Engineer: The target is an HTH merR-type domain-containing protein from Lactiplantibacillus.

Target sequence: MGDSTQKKQGISAVQAAMKLGIKAVTLRKYSLIVEKELNDKLKFRNKINKNRVYTASDITRFSRSITLTKSGFALSDALKISFNPGFGEKNDQQRILHLEDQIRQLTDRIIKLENIENSRTQHWWKR

Starting nanobody, numbered sequentially: QVQLQESGGGLVQAGGSLRLSCAASGRIDDIFLDGWFRQAPGKEREFVATVDVAVGFTVYADFVKGRFTLSRDNAKNMVYLQMNSLKPEDTAVYYCGAFTFPGEDDAGPIEVYWGQGTQVTVSS

Modelled complex:
Amino acid sequence: MGDSTQKKQGISAVQAAMKLGIKAVTLRKYSLIVEKELNDKLKFRNKINKNRVYTASDITRFSRSITLTKSGFALSDALKISFNPGFGEKNDQQRILHLEDQIRQLTDRIIKLENIENSRTQHWWKR
Amino acid sequence: QVQLQESGGGLVQAGGSLRLSCAASGRIDDIFLDGWFRQAPGKEREFVATVDVAVGFTVYADFVKGRFTLSRDNAKNMVYLQMNSLKPEDTAVYYCGAFTFPGEDDAGPIEVYWGQGTQVTVSS
Repeated sequence: MGDSTQKKQGISAVQAAMKLGIKAVTLRKYSLIVEKELNDKLKFRNKINKNRVYTASDITRFSRSITLTKSGFALSDALKISFNPGFGEKNDQQRILHLEDQIRQLTDRIIKLENIENSRTQHWWKR
Repeated sequence: QVQLQESGGGLVQAGGSLRLSCAASGRIDDIFLDGWFRQAPGKEREFVATVDVAVGFTVYADFVKGRFTLSRDNAKNMVYLQMNSLKPEDTAVYYCGAFTFPGEDDAGPIEVYWGQGTQVTVSS
């Protein structure tokens, strides 16, 4: 079931803070910084009722911000980096290398499974 | 997993220059951000300079003030920090850091890898 509408539904500030392992007041502080940096006061709000709402993408970007802060970034820089368009996207070369590595790993697993299956089948057949 | 190896640290007089190098190996295709951090005695680790691997977006800490230049050789997975006009307050252990996504959907937490560190000492 593809569910593109789930990305638009989002969750409450309390639920988002729980998923992020931070207090709701901390998430509000982070949200205000991002809204100011993006000049988008409705970034984390339902456009109709104006209640706080956070999408899965928002949660991921806040989680990245928390990691960056623990690594030594100032909070405002961590948030700017994490909410920058294109942040974390792999370029074509990196995506190709990643896919090639995955293909190698899967191919190795298939070969191992085929060797096990062939060994069992061949023994049975010869006997 | 990613392994990082720093080199290029040392003792230098104030006003001098050093070039730090970081080689990444292992599952390097998942690195989306890497760069340099430092930790002086009795202080918390602080970021120095980082680059987004895909688009080349570079961020420098305010204290750098144009004295340091970060560059990346994507083909070799090398990250360099050219440090010029060094000051005694730049004395610290400098760490290479790399940040990865664990999966395709980017739903999981960012993983962080550190090198062993290289000492930079700037004498007055």

Analyst: All structures and outcomes here are model-based predictions, untested by experiment.

Engineer: What does Thr50→Asn do in the nanobody's CDR2?

Analyst: It is predicted to diminish binding. Neither version settles into a reliable position on the target, so contacts cannot say why. The starting design remains the current lead.

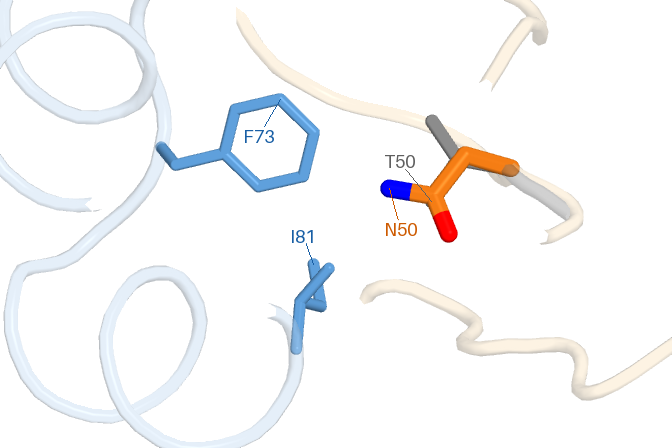
Thr50→Asn near target Phe73 and Ile81, with the old side chain gray, the new orange and target residues blue. Throughout, dashed lines are the polar contacts of just the one model drawn; a bond that most other predictions lack is treated as absent in the text.

Engineer: And Leu33→Tyr + Ala54→Glu, in CDR1 and CDR2?

Analyst: Predicted binding diminishes, and the pair is dropped. Both side chains grow and become more polar, but placement stays too uncertain to blame either.

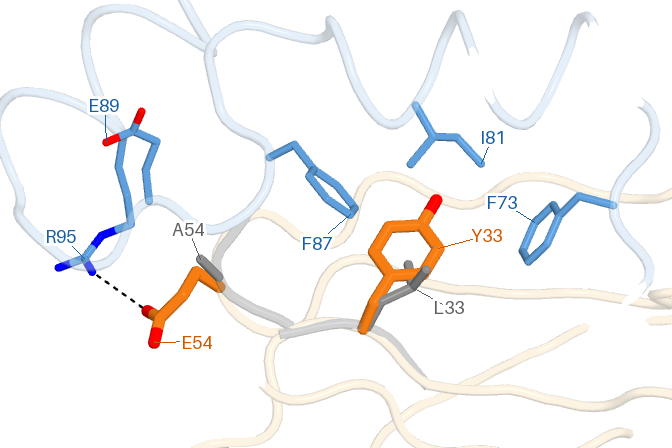
Leu33→Tyr + Ala54→Glu with target Phe73, Ile81, Phe87, Glu89 and Arg95.

Engineer: What about Phe32→Asp in CDR1?

Analyst: This is predicted to boost binding and becomes the current lead. The nanobody now takes a defined position, with Asp32 forming a salt bridge to Lys90 in a target loop. That charge pairing, impossible for phenylalanine, may help fix the orientation.

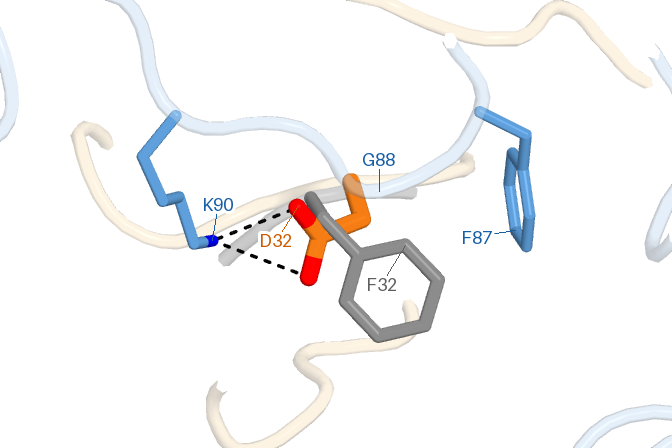
Phe32→Asp with target Phe87, Gly88 and Lys90.

Engineer: How does Asp32→Glu + Ile110→Tyr fare?

Analyst: It is predicted to diminish binding sharply, so it is discarded. Asp32 had its salt bridge and CDR3's Ile110 rested against target Arg64 and Thr67, whereas the mutant has no dependable placement. The longer acid or the bulky ring might fit poorly; their effects cannot be separated.

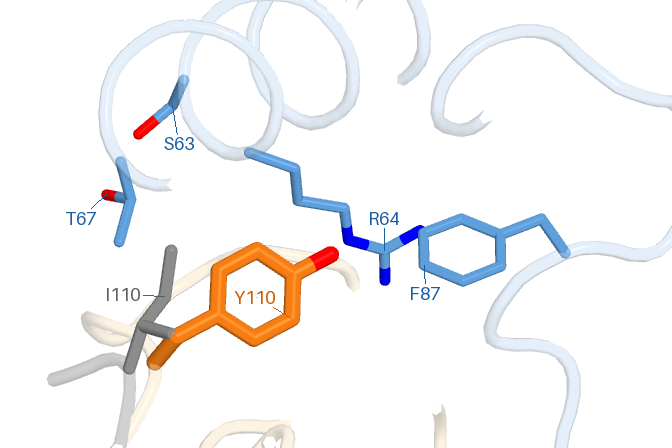
Ile110→Tyr overlaid on the earlier complex, with target Ser63, Arg64, Thr67 and Phe87.

Engineer: Suppose we take Asp32→Val + Pro102→Ala?

Analyst: Predicted binding is about unchanged, and the current lead stands. Val32 trades the salt bridge for packing against target Phe87 and Gly88, while CDR3 position 102 gives up a faint contact with target Arg64. Elsewhere, binder Asp106 gains a backbone hydrogen bond to Arg64, and binder Glu104 loses polar links to target Ser57 and Arg61. Gains and losses may cancel, so the Lys90 bridge looks replaceable in this combination.

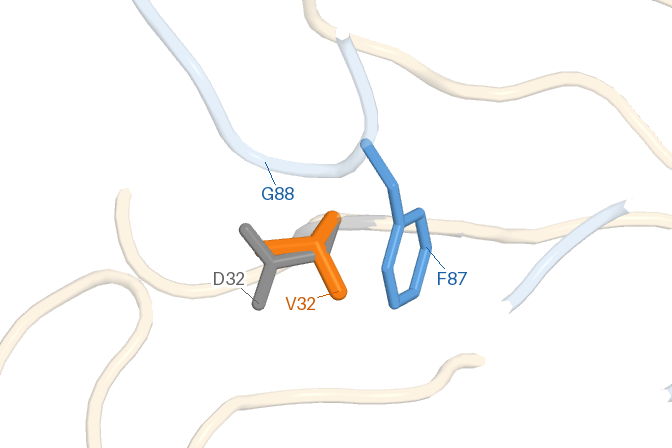
Asp32→Val with target Phe87 and Gly88.

Engineer: What of Asp29→Glu in CDR1?

Analyst: It leaves predicted binding much the same and is not adopted. Asp29 made a backbone hydrogen bond to target Gln94, and Glu29 has no lasting contact, suggesting that bond matters little.

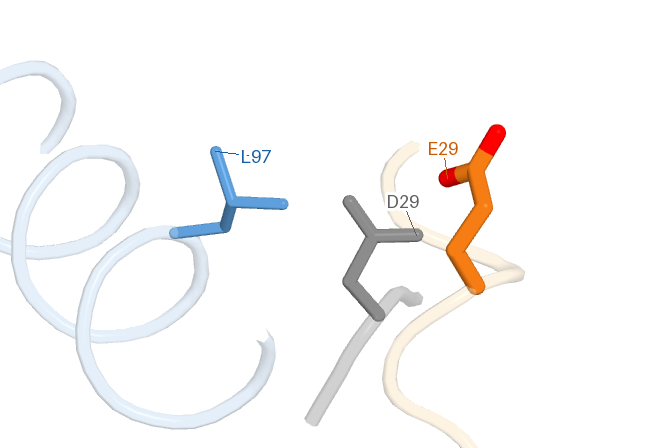
Asp29→Glu with target Leu97.

Engineer: And Asp34→Met + Asp52→Ile?

Analyst: The pair is predicted to boost binding greatly, making it the current lead. In CDR2, Asp52 lay against target Phe87 alone; Ile52 also reaches Ile81 and Asn84. Replacing a charge with a branched hydrocarbon plausibly suits this largely hydrophobic patch. CDR1 position 34 has no persistent target contact either way, but methionine could act indirectly, so the credit stays with the pair.

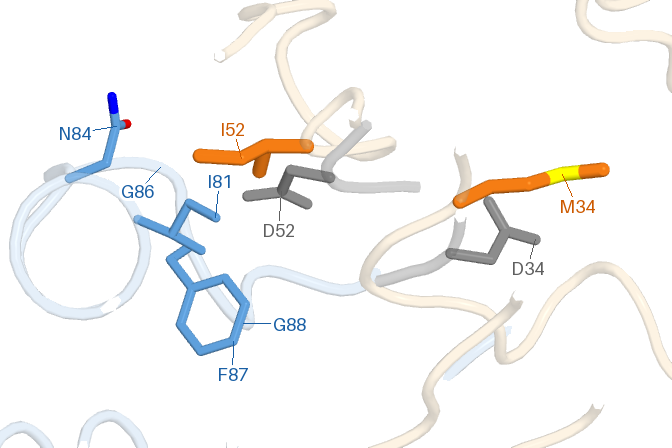
Asp34→Met + Asp52→Ile with target Ile81, Asn84, Gly86, Phe87 and Gly88.

Engineer: What happens with Ala54→His?

Analyst: Little change in binding is predicted, so alanine stays. It only grazed target Gly86, while histidine leans on target Gln94 and hydrogen-bonds to it. That bond may merely repay the cost of shedding water from both groups.

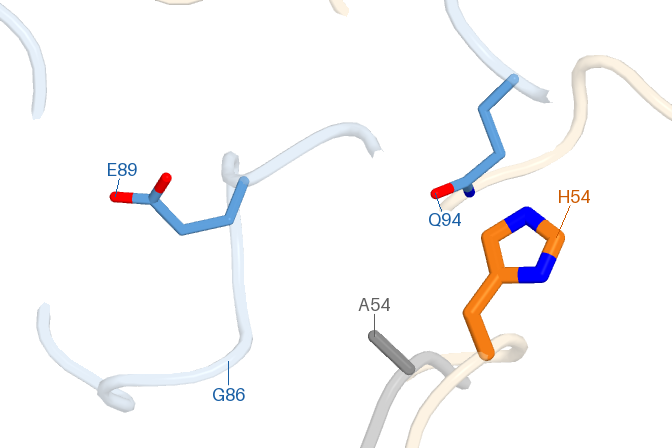
Ala54→His with target Gly86, Glu89 and Gln94.

Engineer: How about Phe57→Thr + Ala107→Pro?

Analyst: These are predicted to boost binding, and both enter the current lead. CDR2 position 57 just brushes target Asn84 before and after. In CDR3, Ala107 skimmed target Gln102, whereas Pro107 nestles against target Leu99, and binder Ile110 regains contact with target Arg64. Proline may add hydrophobic contact while stiffening the loop, though neither substitution is seen alone.

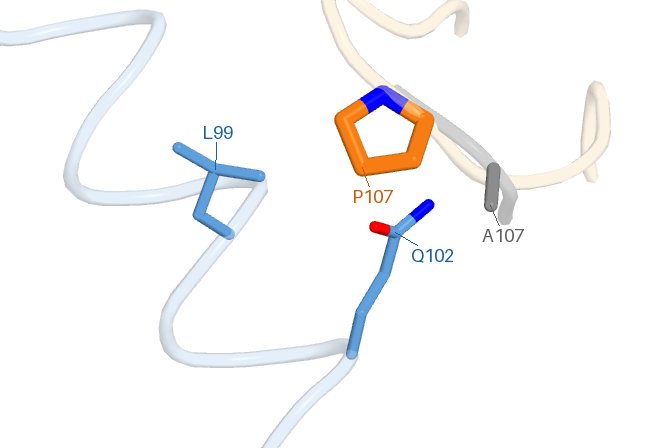
Ala107→Pro with target Leu99 and Gln102.

Engineer: What does Thr50→Leu + Ala54→Leu give?

Analyst: Binding is predicted to diminish, so neither is kept. Leu50 presses on target Phe73 and Ile81, which threonine only grazed, and Leu54 meets target His98. However, binder Asp30 loses its packing on His98, and binder Glu104 its packing on target Thr60. The added bulk may displace contacts elsewhere.

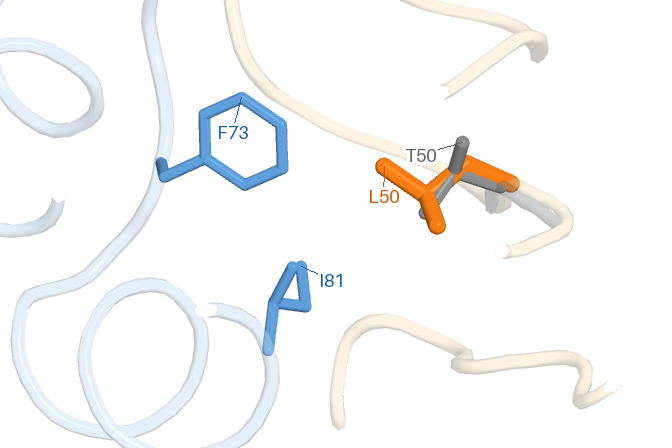
Thr50→Leu with target Phe73 and Ile81.

Engineer: And Thr50→Lys on its own?

Analyst: The prediction is greatly diminished binding, and threonine stays. Lys50 lies against target Phe73, but the nanobody shifts, and its framework Phe47 loses contact with target Asp77. A long, charged side chain probably fits badly beside this hydrophobic patch. Asparagine, leucine and lysine are all larger than threonine, hinting at limited room.

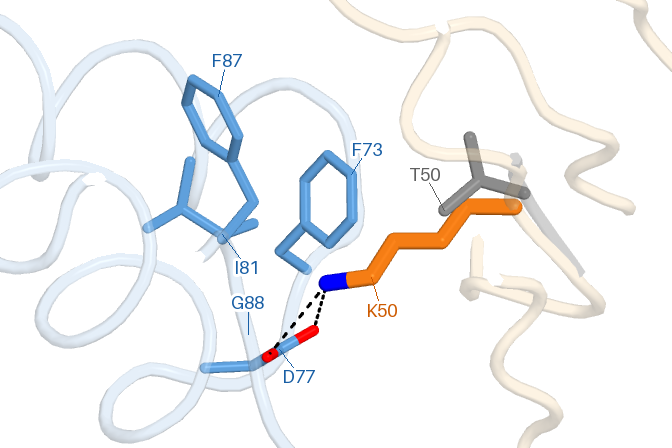
Thr50→Lys with target Phe73, Asp77, Ile81, Phe87 and Gly88.

Engineer: What about Phe101→Ile + Glu104→Tyr in CDR3?

Analyst: Predicted binding holds roughly steady, and the current lead is retained. Ile101 loses target Leu68 but keeps Arg64, Phe87 and a backbone hydrogen bond to Lys90. Glu104 touched target Ser57 and Thr60; Tyr104 lies along Thr60, Arg61 and Arg64 and hydrogen-bonds to Arg61. Those gains may be offset by losses, including binder Asp106's salt bridge to target Arg95.

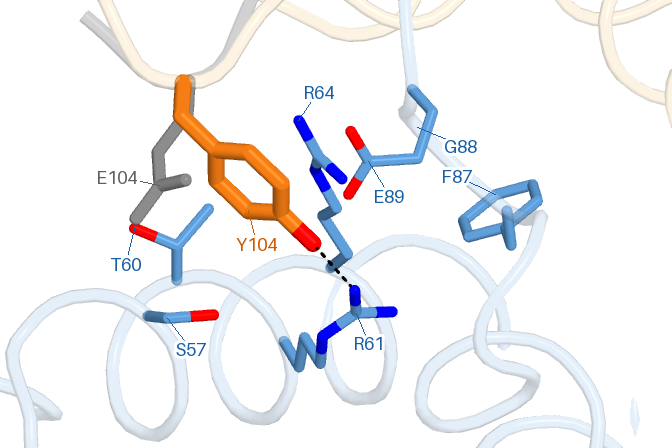
Glu104→Tyr with target Ser57, Thr60, Arg61, Arg64, Phe87, Gly88 and Glu89.

Engineer: And Val55→Ser + Phe101→Ile?

Analyst: Again the predicted effect on binding is about neutral, and neither is carried forward. CDR2's Val55 rested on target Gly86, while serine only brushes target Asn84. Ile101 behaves as before. Both mutants suggest that position 101 can do without an aromatic ring.

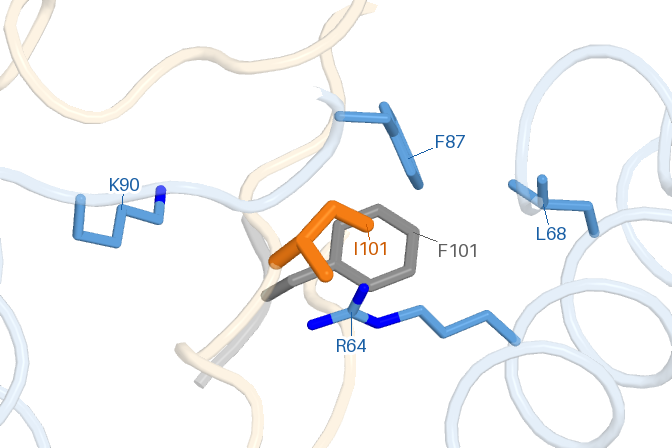
Phe101→Ile with target Arg64, Leu68, Phe87 and Lys90.

Engineer: What does Phe99→Val do in CDR3?

Analyst: It is predicted to diminish binding severely and is rejected. Phe99 spans target Leu68, Ser71 and Phe73, whereas valine scarcely reaches Leu68. Binder Phe47 and Pro102 also lose backbone hydrogen bonds to target Gly72 and Arg64, respectively. The ring probably fills a space that valine cannot, steadying the surrounding interface.

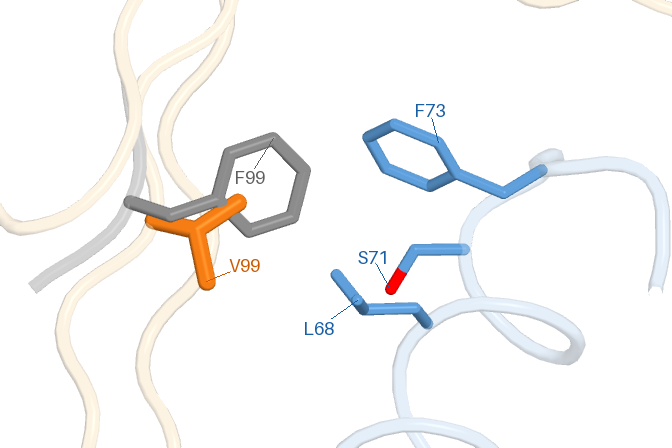
Phe99→Val with target Leu68, Ser71 and Phe73.

Engineer: How does Asp32→Tyr compare?

Analyst: Tyrosine is predicted to diminish binding, so aspartate stays. The ring lies across target Gly88, Glu89 and Lys90, but the salt bridge goes, as does binder Asp30's packing on target His98. Since phenylalanine also fared worse and valine was tolerated in a pair, bulk may matter here as well as charge.

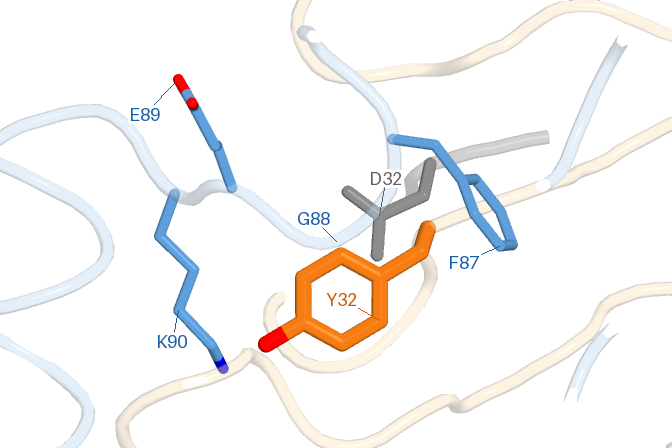
Asp32→Tyr with target Phe87, Gly88, Glu89 and Lys90.

Engineer: Which design comes out best overall?

Analyst: The one carrying Phe32→Asp + Asp34→Met + Asp52→Ile + Phe57→Thr + Ala107→Pro. It is predicted to bind far better than the start, with moderate confidence in the interface.

Its sequence: QVQLQESGGGLVQAGGSLRLSCAASGRIDDIDLMGWFRQAPGKEREFVATVIVAVGTTVYADFVKGRFTLSRDNAKNMVYLQMNSLKPEDTAVYYCGAFTFPGEDDPGPIEVYWGQGTQVTVSS

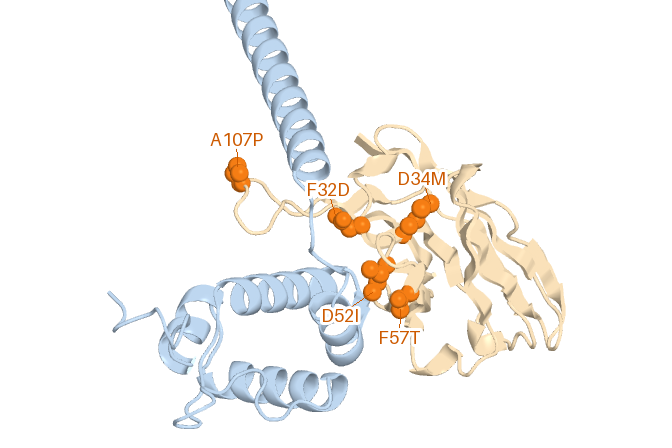
The whole complex, with the target pale blue, the binder pale orange and side chains that differ from the start as orange spheres.

Engineer: So what does this target want from a binder?

Analyst: The predictions favor hydrophobic coverage of target Leu68, Phe73, Ile81 and Phe87. On the binder, that means a large aromatic at 99, a branched hydrophobe at 52 (introduced alongside Met34), and phenylalanine or isoleucine at 101, supported by Leu33 and framework Phe37 and Phe47. Around that core, they favor a compact residue at 32, such as aspartate facing target Lys90, and Pro107 against target Leu99 (introduced alongside Thr57).

They argue against shrinking binder Phe99, placing an aromatic at 32, or enlarging Thr50, especially to lysine. Extra contacts at binder positions 54 and 104 bring no predicted gain in these mutants, so each new contact needs weighing against what it displaces.